Nanobody mutations against a bacterial TlpA family protein disulfide reductase

The site on this bacterial TlpA family protein disulfide reductase posed a mixed chemical problem. Alanine and glycine offered little side chain to grip, while nearby lysine and arginine presented long, flexible arms with positive tips. A binder had to accommodate both kinds of surface.

Target sequence: MSLRSWTAALIVGFALSSPALAADKASDFTLRDLAGQEVRLAEQAGKVVVLSFWATWCGPCKEEMPHLSKMYNEKKAAGLVVLSISTDDARSASKVKPFIEKMGYTFPVLLDRESTVIGAYNPSKTLPFTVIVDRQGNIAHVASGYNPGDEVAIAQKVDALLAL

Starting nanobody: QVQLVESGGGLVQAGGSLRLSCAASGSVSSILQVGWYRQAPGKERELVAAIDIKDGSTYYADSVKGRFTISRDNAKNTVYLQMNSLKPEDTAVYYCAAPLRGRYDRYWGQGTQVTVSS

Computed backbone of the complex, before any changes:
């Protein structure tokens, strides 16, 4: 007469804790655009935001900008905004508007004349510097510098975030 | 509060057409844009087409350019997706979604099934 010994099945509960990485909230700011209108990052809630820090004297920045302009124009209806943030100081800030007009760029252009906003995102203030903020206001990507072709990775990240 | 209701899905043979509707109700004046998304079994959701409500500018994924057309009727608070030259690869649940001014959340519809048979 065999005793059925059913040992209680050990429920190997491995915790399905994906540790939620702490979301890296983008630091809020308000800057003025070229027309003097205030633009606040928090008011872009629900959009994918590209923060593009540049200056009129930065050659690699100006090589990147046509690609950002193309991406903005193609994807703004999907919820992309590009905030183009000039770090030109008071002596060169007057060069920003003529440059934007000559190039025909249509994304918002903001003036960070004291470099306070770039300093919050990149303490070294090196240019170009690009931050992608997701629809929830969290930093999803950071890129320092620019080499031709780097815009492909930026566009791929933007596309993934727009799908969310 | 906004509600979005999709309609117009169904079964269609390859090469056929369907028109999806996304009807909005509630606080519709705060809607900034409407996007059509799709999700096929076992695949990630993708943005297919979108329209800016104020200026009418549009976006299309490469996979649907030339075949799909998004449009709006602001008097009816409705966005349409005209889907022509349908392929079996277009088979998915289609959702509309809208971000609202100043809000992190998007409002989503319940989805409508599109099935394209070969």
């Amino acid at each position: 007469m065999s005793l059925r010994s059913w040992t209680a099945a050990l429920i190997v509960g491995f915790a399905l804790s994906s540790p939620a990485l702490a979301a890296d909230k983008a630091s809020d700011f308000t800057l003025r655009d070229l027309a003097g209108q205030e633009v606040r990052l928090a008011e872009q809630a629900g959009k994918v935001v590209v923060l593009s820090f540049w200056a009129t004297w930065c050659g690699p920045c100006k090589e990147e900008m046509p690609h950002l302009s193309k991406m903005y124009n193609e994807k703004k209806a999907a919820g992309l905004v590009v905030l183009s943030i000039s770090t030109d100081d008071a002596r060169s800030a007057s060069k920003v508007k003529p440059f934007i007009e000559k190039m025909g760029y249509t994304f918002p252009v903001l003036l960070d004349r004291e470099s306070t906003v770039i300093g919050a995102y990149n303490p070294s203030k090196t240019l170009p510097f690009t931050v992608i903020v997701d629809r929830q206001g969290n930093i999803a990507h950071v890129a320092s510098g620019y080499n031709p072709g780097d815009e492909v990775a930026i566009a791929q990240k933007v596309d993934a975030l727009l799908a969310l | 509060q906004v509600q979005l209701v999709e309609s117009g899905g169904g079964l269609v043979q390859a090469g056929g057409s369907l028109r999806l509707s996304c009807a909005a109700s509630g606080s519709v004046s705060s809607i900034l844009q409407v996007g059509w998304y799709r999700q096929a079994p076992g695949k990630e959701r993708e943005l297919v087409a979108a329209i800016d409500i104020k200026d009418g500018s549009t976006y299309y994924a490469d996979s649907v350019k030339g075949r799909f057309t998004i449009s709006r009727d602001n008097a009816k608070n409705t966005v349409y997706l005209q889907m022509n030259s349908l392929k079996p690869e277009d088979t998915a649940v289609y959702y509309c979604a809208a971000p609202l001014r100043g809000r992190y959340d998007r409002y989503w519809g319940q989805g409508t099934q599109v099935t394209v048979s070969s």

All structures and binding outcomes here were computed, not measured. Numbering runs sequentially along each chain, with no antibody scheme. Each round mutated the incumbent, the best design so far.

In the starting model, the binder's CDR1 and CDR2 met the target's helical stretch K75 to A78, where binder D55 formed a salt bridge with K76. CDR3 reached target A45, R135, Q136 and L164. Framework Y37 hydrogen-bonded to target R135 and the L162 backbone and rested against A163.

Round 1 changed D to F at position 52 in CDR2, and predicted binding deteriorated sharply. The aspartate had only grazed target A77, and the variant could not be placed reliably. An aromatic ring may have been too bulky so near the helix.

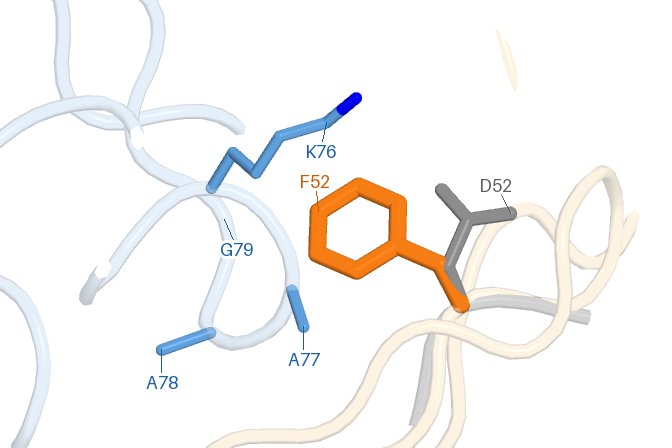
D to F at position 52, overlaid on the earlier pose near target K76 to G79, with the old side chain gray, the new one orange and target residues blue. Here and below, any dashes link polar atoms that lie close in one sampled model; the discussion ignores those that don't recur across predictions.

Round 2 combined Y to T at position 59 in CDR2 with L to I at position 100 in CDR3, which was very harmful to predicted binding. Y59 had lain against target K75 and A78, while L100 just brushed A45. No dependable pose emerged. Threonine plausibly covered too little of the helix, though the isoleucine could also have contributed.

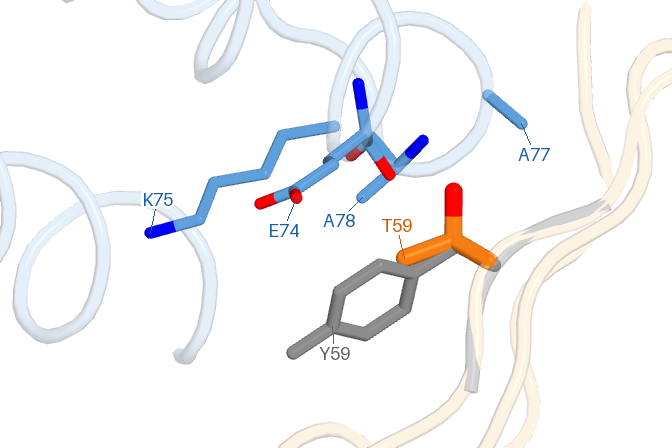
Y to T at position 59, overlaid on the earlier pose near target K75 and A78.

In round 3, introducing Q to L at position 33 in CDR1 and Y to W at position 104 in CDR3 greatly lowered predicted affinity. The binding geometry became uncertain. Leucine could not reproduce the glutamine's hydrogen bond to the target A77 backbone, and tryptophan may have fitted poorly where tyrosine had met A45 and Q136.

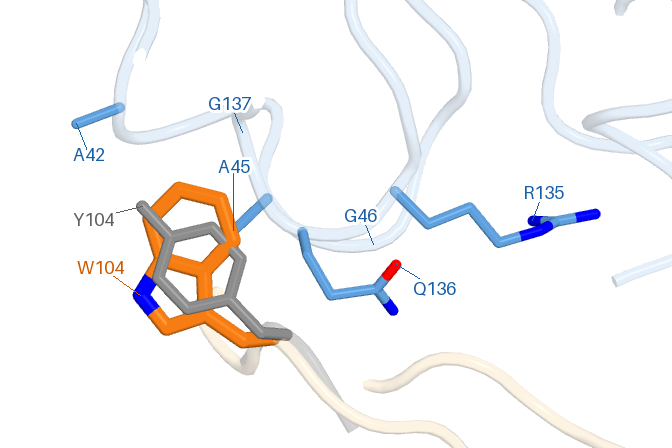
Y to W at position 104, overlaid on the earlier pose near target A45 and Q136.

Round 4 tried Q to N at position 33 and L to V at position 100, and computed affinity improved over the incumbent. Asparagine kept the hydrogen bond to the target A77 backbone, and valine brushed A45 as leucine had. Shorter side chains may have cost less flexibility on binding, but the contacts singled out neither mutation. Both were carried forward.

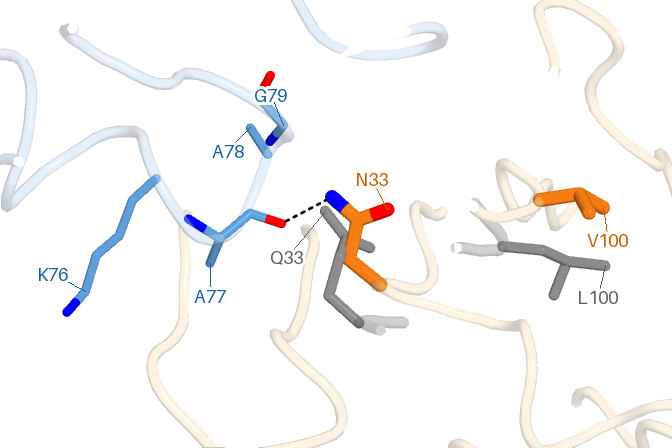
Q to N at position 33 and L to V at position 100, with target K76 to G79.

With S to R at position 30 in CDR1 and R to E at position 103 in CDR3, binding probably improved in round 5. Neither residue at 30 touched the target steadily, and both at 103 skimmed target A45 and G46. Framework L47 lost its contact with target A78. These contacts did not explain the gain, although an acid at 103 may have suited the lysines and arginine of the site. Both mutations were kept.

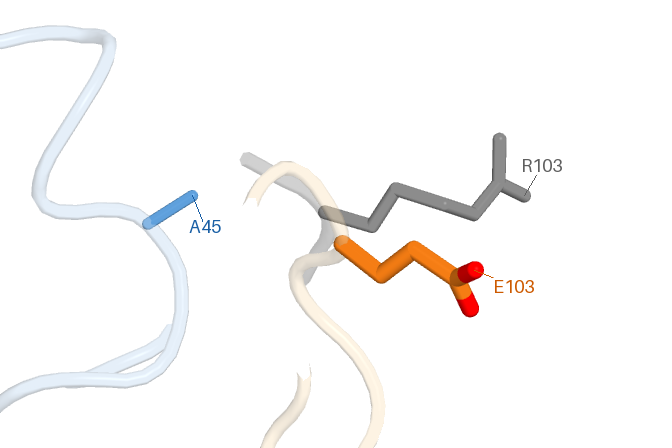
R to E at position 103, beside target A45.

In round 6, A to L at position 50 in CDR2 was highly detrimental to modelled binding. The binder's alanine had sat against target A78, and with leucine there was no trustworthy pose. That methyl-sized contact probably left no room for a larger group.

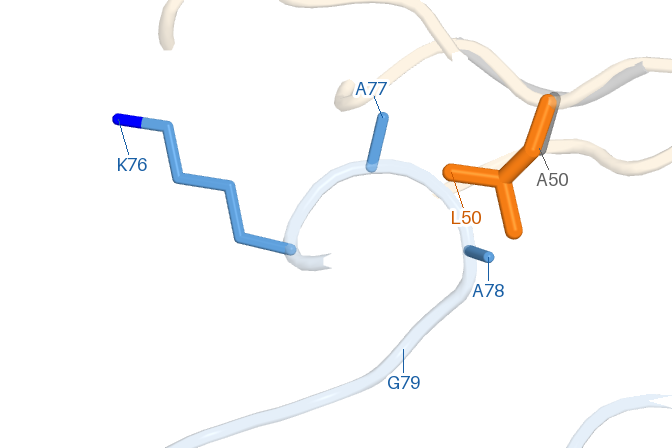
A to L at position 50, overlaid on the earlier pose near target A77 and A78.

Introducing A to T at position 50 and Y to R at position 59 in round 7 cut predicted affinity steeply. Both original residues had contacted target A78, and the variant's placement was unresolved. Threonine added a branch in a seemingly tight spot, while arginine would have brought positive charge toward target K75. Either could have been responsible.

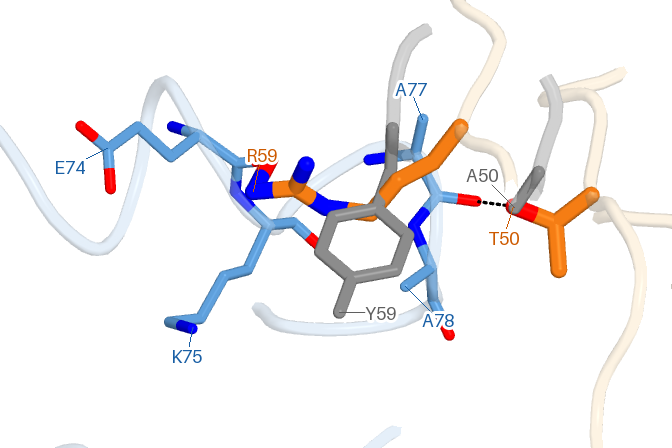
Y to R at position 59 and A to T at position 50, with target K75 and A78.

Round 8 paired D to T at position 52 with R to I at position 106 in CDR3, and computed affinity fell far below the incumbent's. D52 by then rested against target A77. R106 had lain along target R135, despite their like charges, and hydrogen-bonded to the L164 backbone. The variant gave no reliable complex, so removing that repulsion apparently did not offset what the two mutations cost.

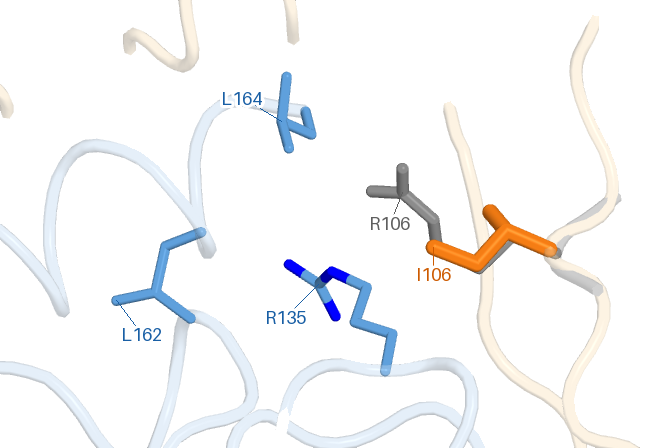
R to I at position 106, overlaid on the earlier pose near target R135 and L164.

For round 9's variant, A to N at position 50 with D to E at position 52, binding probably deteriorated severely. The binder adopted a different pose. These positions left target A78 and A77: N50 grazed H141, while E52 hydrogen-bonded to H141 and lay against K157. The larger residues may have been incompatible with the original fit, and the new contacts seemed a poor substitute.

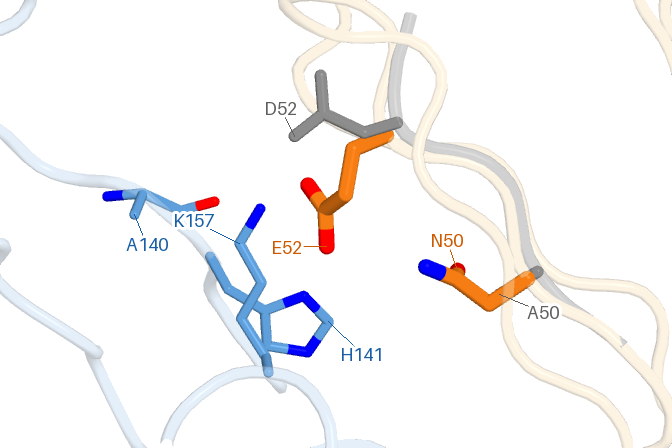
D to E at position 52 and A to N at position 50, with the old binder overlaid on the new pose near target H141 and K157.

In round 10, S to D at position 57 in CDR2 with Y to Q at position 59 did great harm to predicted binding. S57 had only skirted target K76 and A77, and the variant could not be positioned with confidence. An aspartate near lysine might have attracted it, but any such benefit was not enough, perhaps because glutamine lacked the tyrosine's broad face against target K75 and A78.

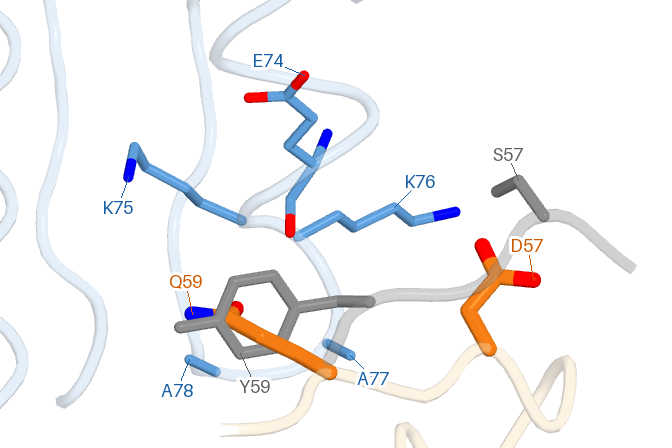
Y to Q at position 59 and S to D at position 57, with target E74 to A78.

Introducing P to L at position 99 in CDR3 raised predicted affinity in round 11. Proline had scarcely reached target G46, whereas leucine settled against both G46 and K47. Binder D105 also gained a hydrogen bond to target Q136. Leucine likely suited the exposed glycine backbone and the lysine's hydrocarbon stem, and removing proline may have let the loop adjust. This variant became the incumbent.

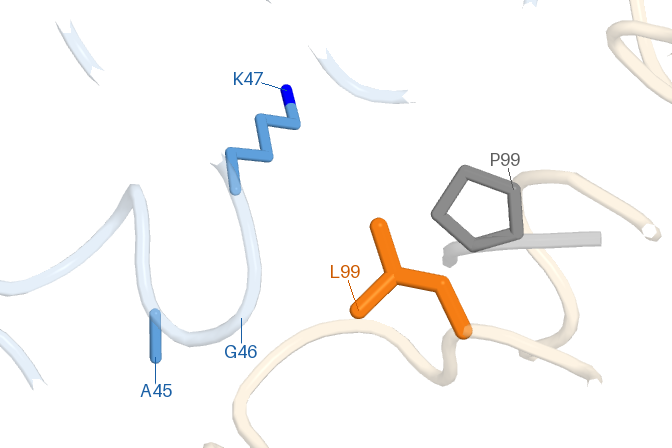
P to L at position 99, with target A45, G46 and K47.

Round 12 made A to V at position 50 and Y to N at position 59, and modelled affinity declined markedly relative to the incumbent. No credible pose remained to replace the contacts with target K75 and A78. Valine may have crowded A78, and asparagine may have left the helix uncovered.

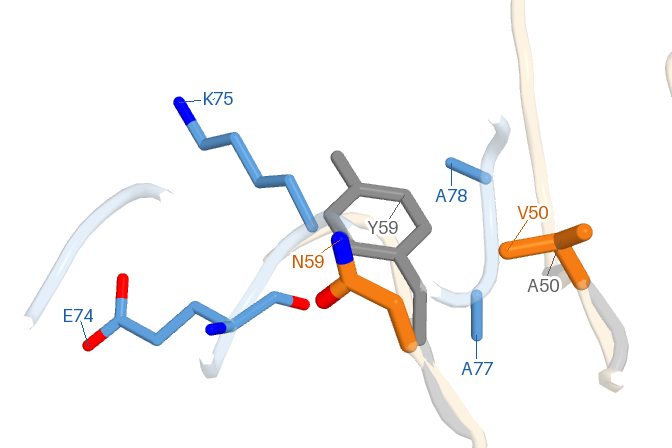
Y to N at position 59 and A to V at position 50, overlaid on the earlier pose near target K75 and A78.

Round 13 applied A to L at position 50 to the newer incumbent, and binding probably worsened greatly. As in round 6, replacing the alanine against target A78 left the pose undetermined. The added CDR3 contacts apparently could not make up for bulk here.

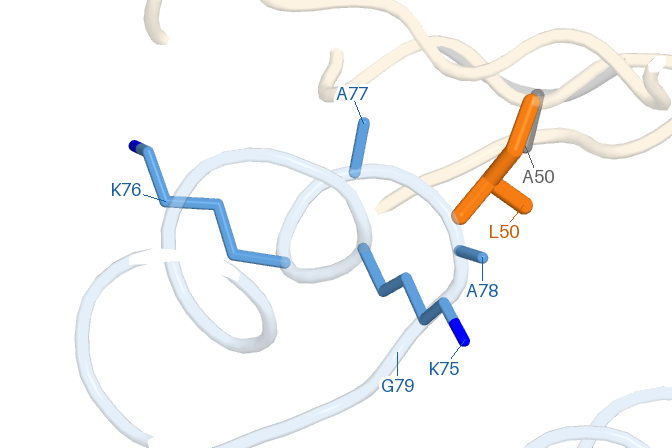
A to L at position 50, overlaid on the earlier pose near target K75 to G79.

In round 14, I to P at position 51 in CDR2 with D to E at position 52 was very damaging to computed binding. I51 had lightly touched target A77 and D52 had rested on it, but the variant found no convincing placement. Proline could have distorted the binder's strand, and glutamate could have been too long.

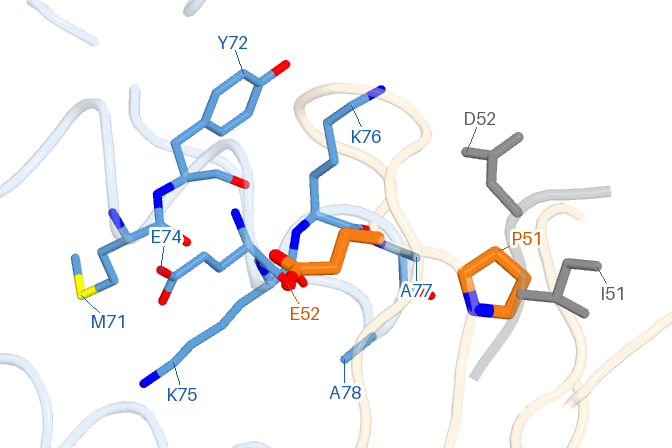
D to E at position 52 and I to P at position 51, overlaid on the earlier pose near target K75 to A78.

Introducing Y to G at position 104 and R to T at position 106 in round 15 lowered predicted affinity substantially. Glycine retained a backbone hydrogen bond that Y104 had by then formed with target Q136, but lost the ring's contact with A45 and Q136. Threonine hardly reached target R135 and lost the bond to L164. Binder D105 also released Q136, while framework L47 regained target A78. The lost CDR3 contacts seemed to outweigh any relief of charge repulsion.

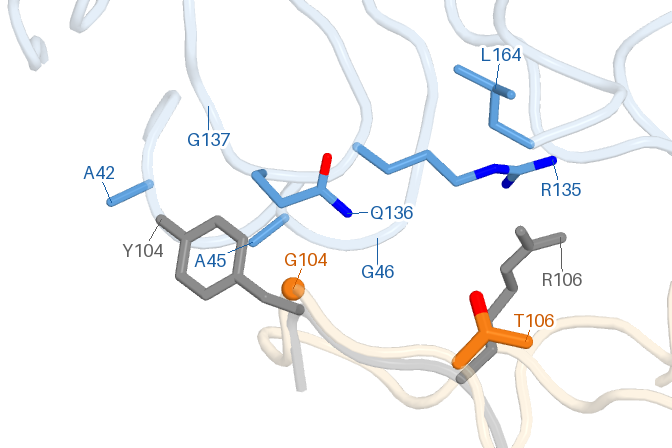
Y to G at position 104 and R to T at position 106, with target A45, R135, Q136 and L164.

Round 16 changed G to V at position 102 and D to S at position 105, both in CDR3, and computed affinity dropped well below the incumbent's. G102 had grazed target A45, and D105 had hydrogen-bonded to Q136. With no secure pose the cause stayed open: valine may have strained the loop, or serine may have fallen short of Q136.

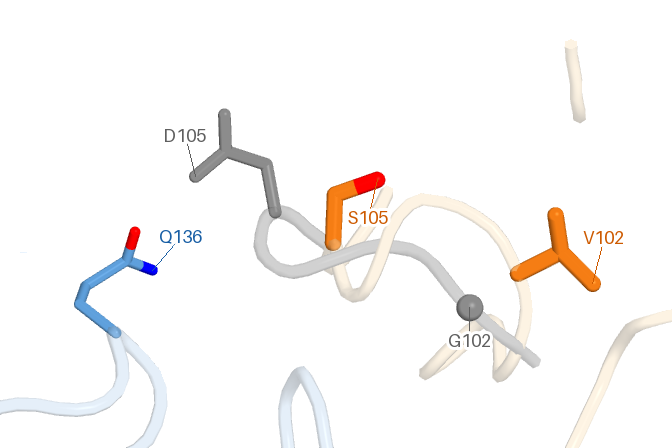
D to S at position 105 and G to V at position 102, overlaid on the earlier pose near target Q136.

The best design was the round 11 variant, carrying R30, N33, L99, V100 and E103. Its interface was modelled with confidence, and it was predicted to bind far better than the start.

Final nanobody: QVQLVESGGGLVQAGGSLRLSCAASGSVSRILNVGWYRQAPGKERELVAAIDIKDGSTYYADSVKGRFTISRDNAKNTVYLQMNSLKPEDTAVYYCAALVRGEYDRYWGQGTQVTVSS

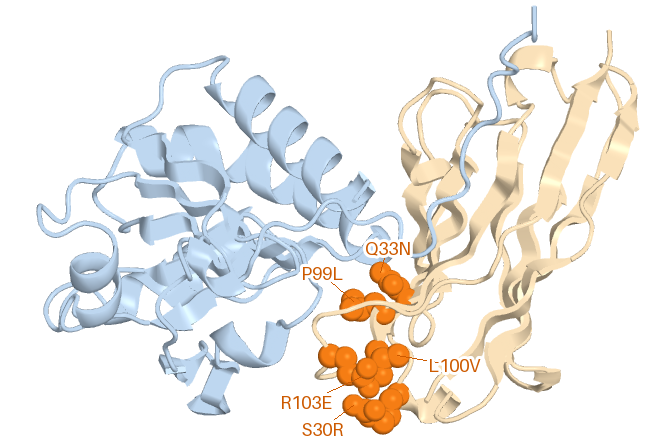
The final complex, with the target pale blue, the binder pale orange and side chains differing from the start as orange spheres.

Along the target helix, the predictions favored a close fit from the binder: a short amide at 33 for the A77 backbone, alanine at 50 against A78, aspartate at 52 against A77, and tyrosine at 59 across K75 and A78. Binder D55, pairing with target K76, and Y37, bridging R135 and the chain's end, persisted but were never varied. In CDR3 the predictions favored leucine at 99 against target G46 and K47, tyrosine at 104 against A45 and Q136, aspartate at 105 bonding to Q136, and a long hydrogen-bond donor at 106 reaching L164.

The predictions argued most clearly against added bulk at binder positions 50 and 52. They also disfavored replacing Y59 or shortening residues 104 to 106, though those changes were tested only in pairs of mutations.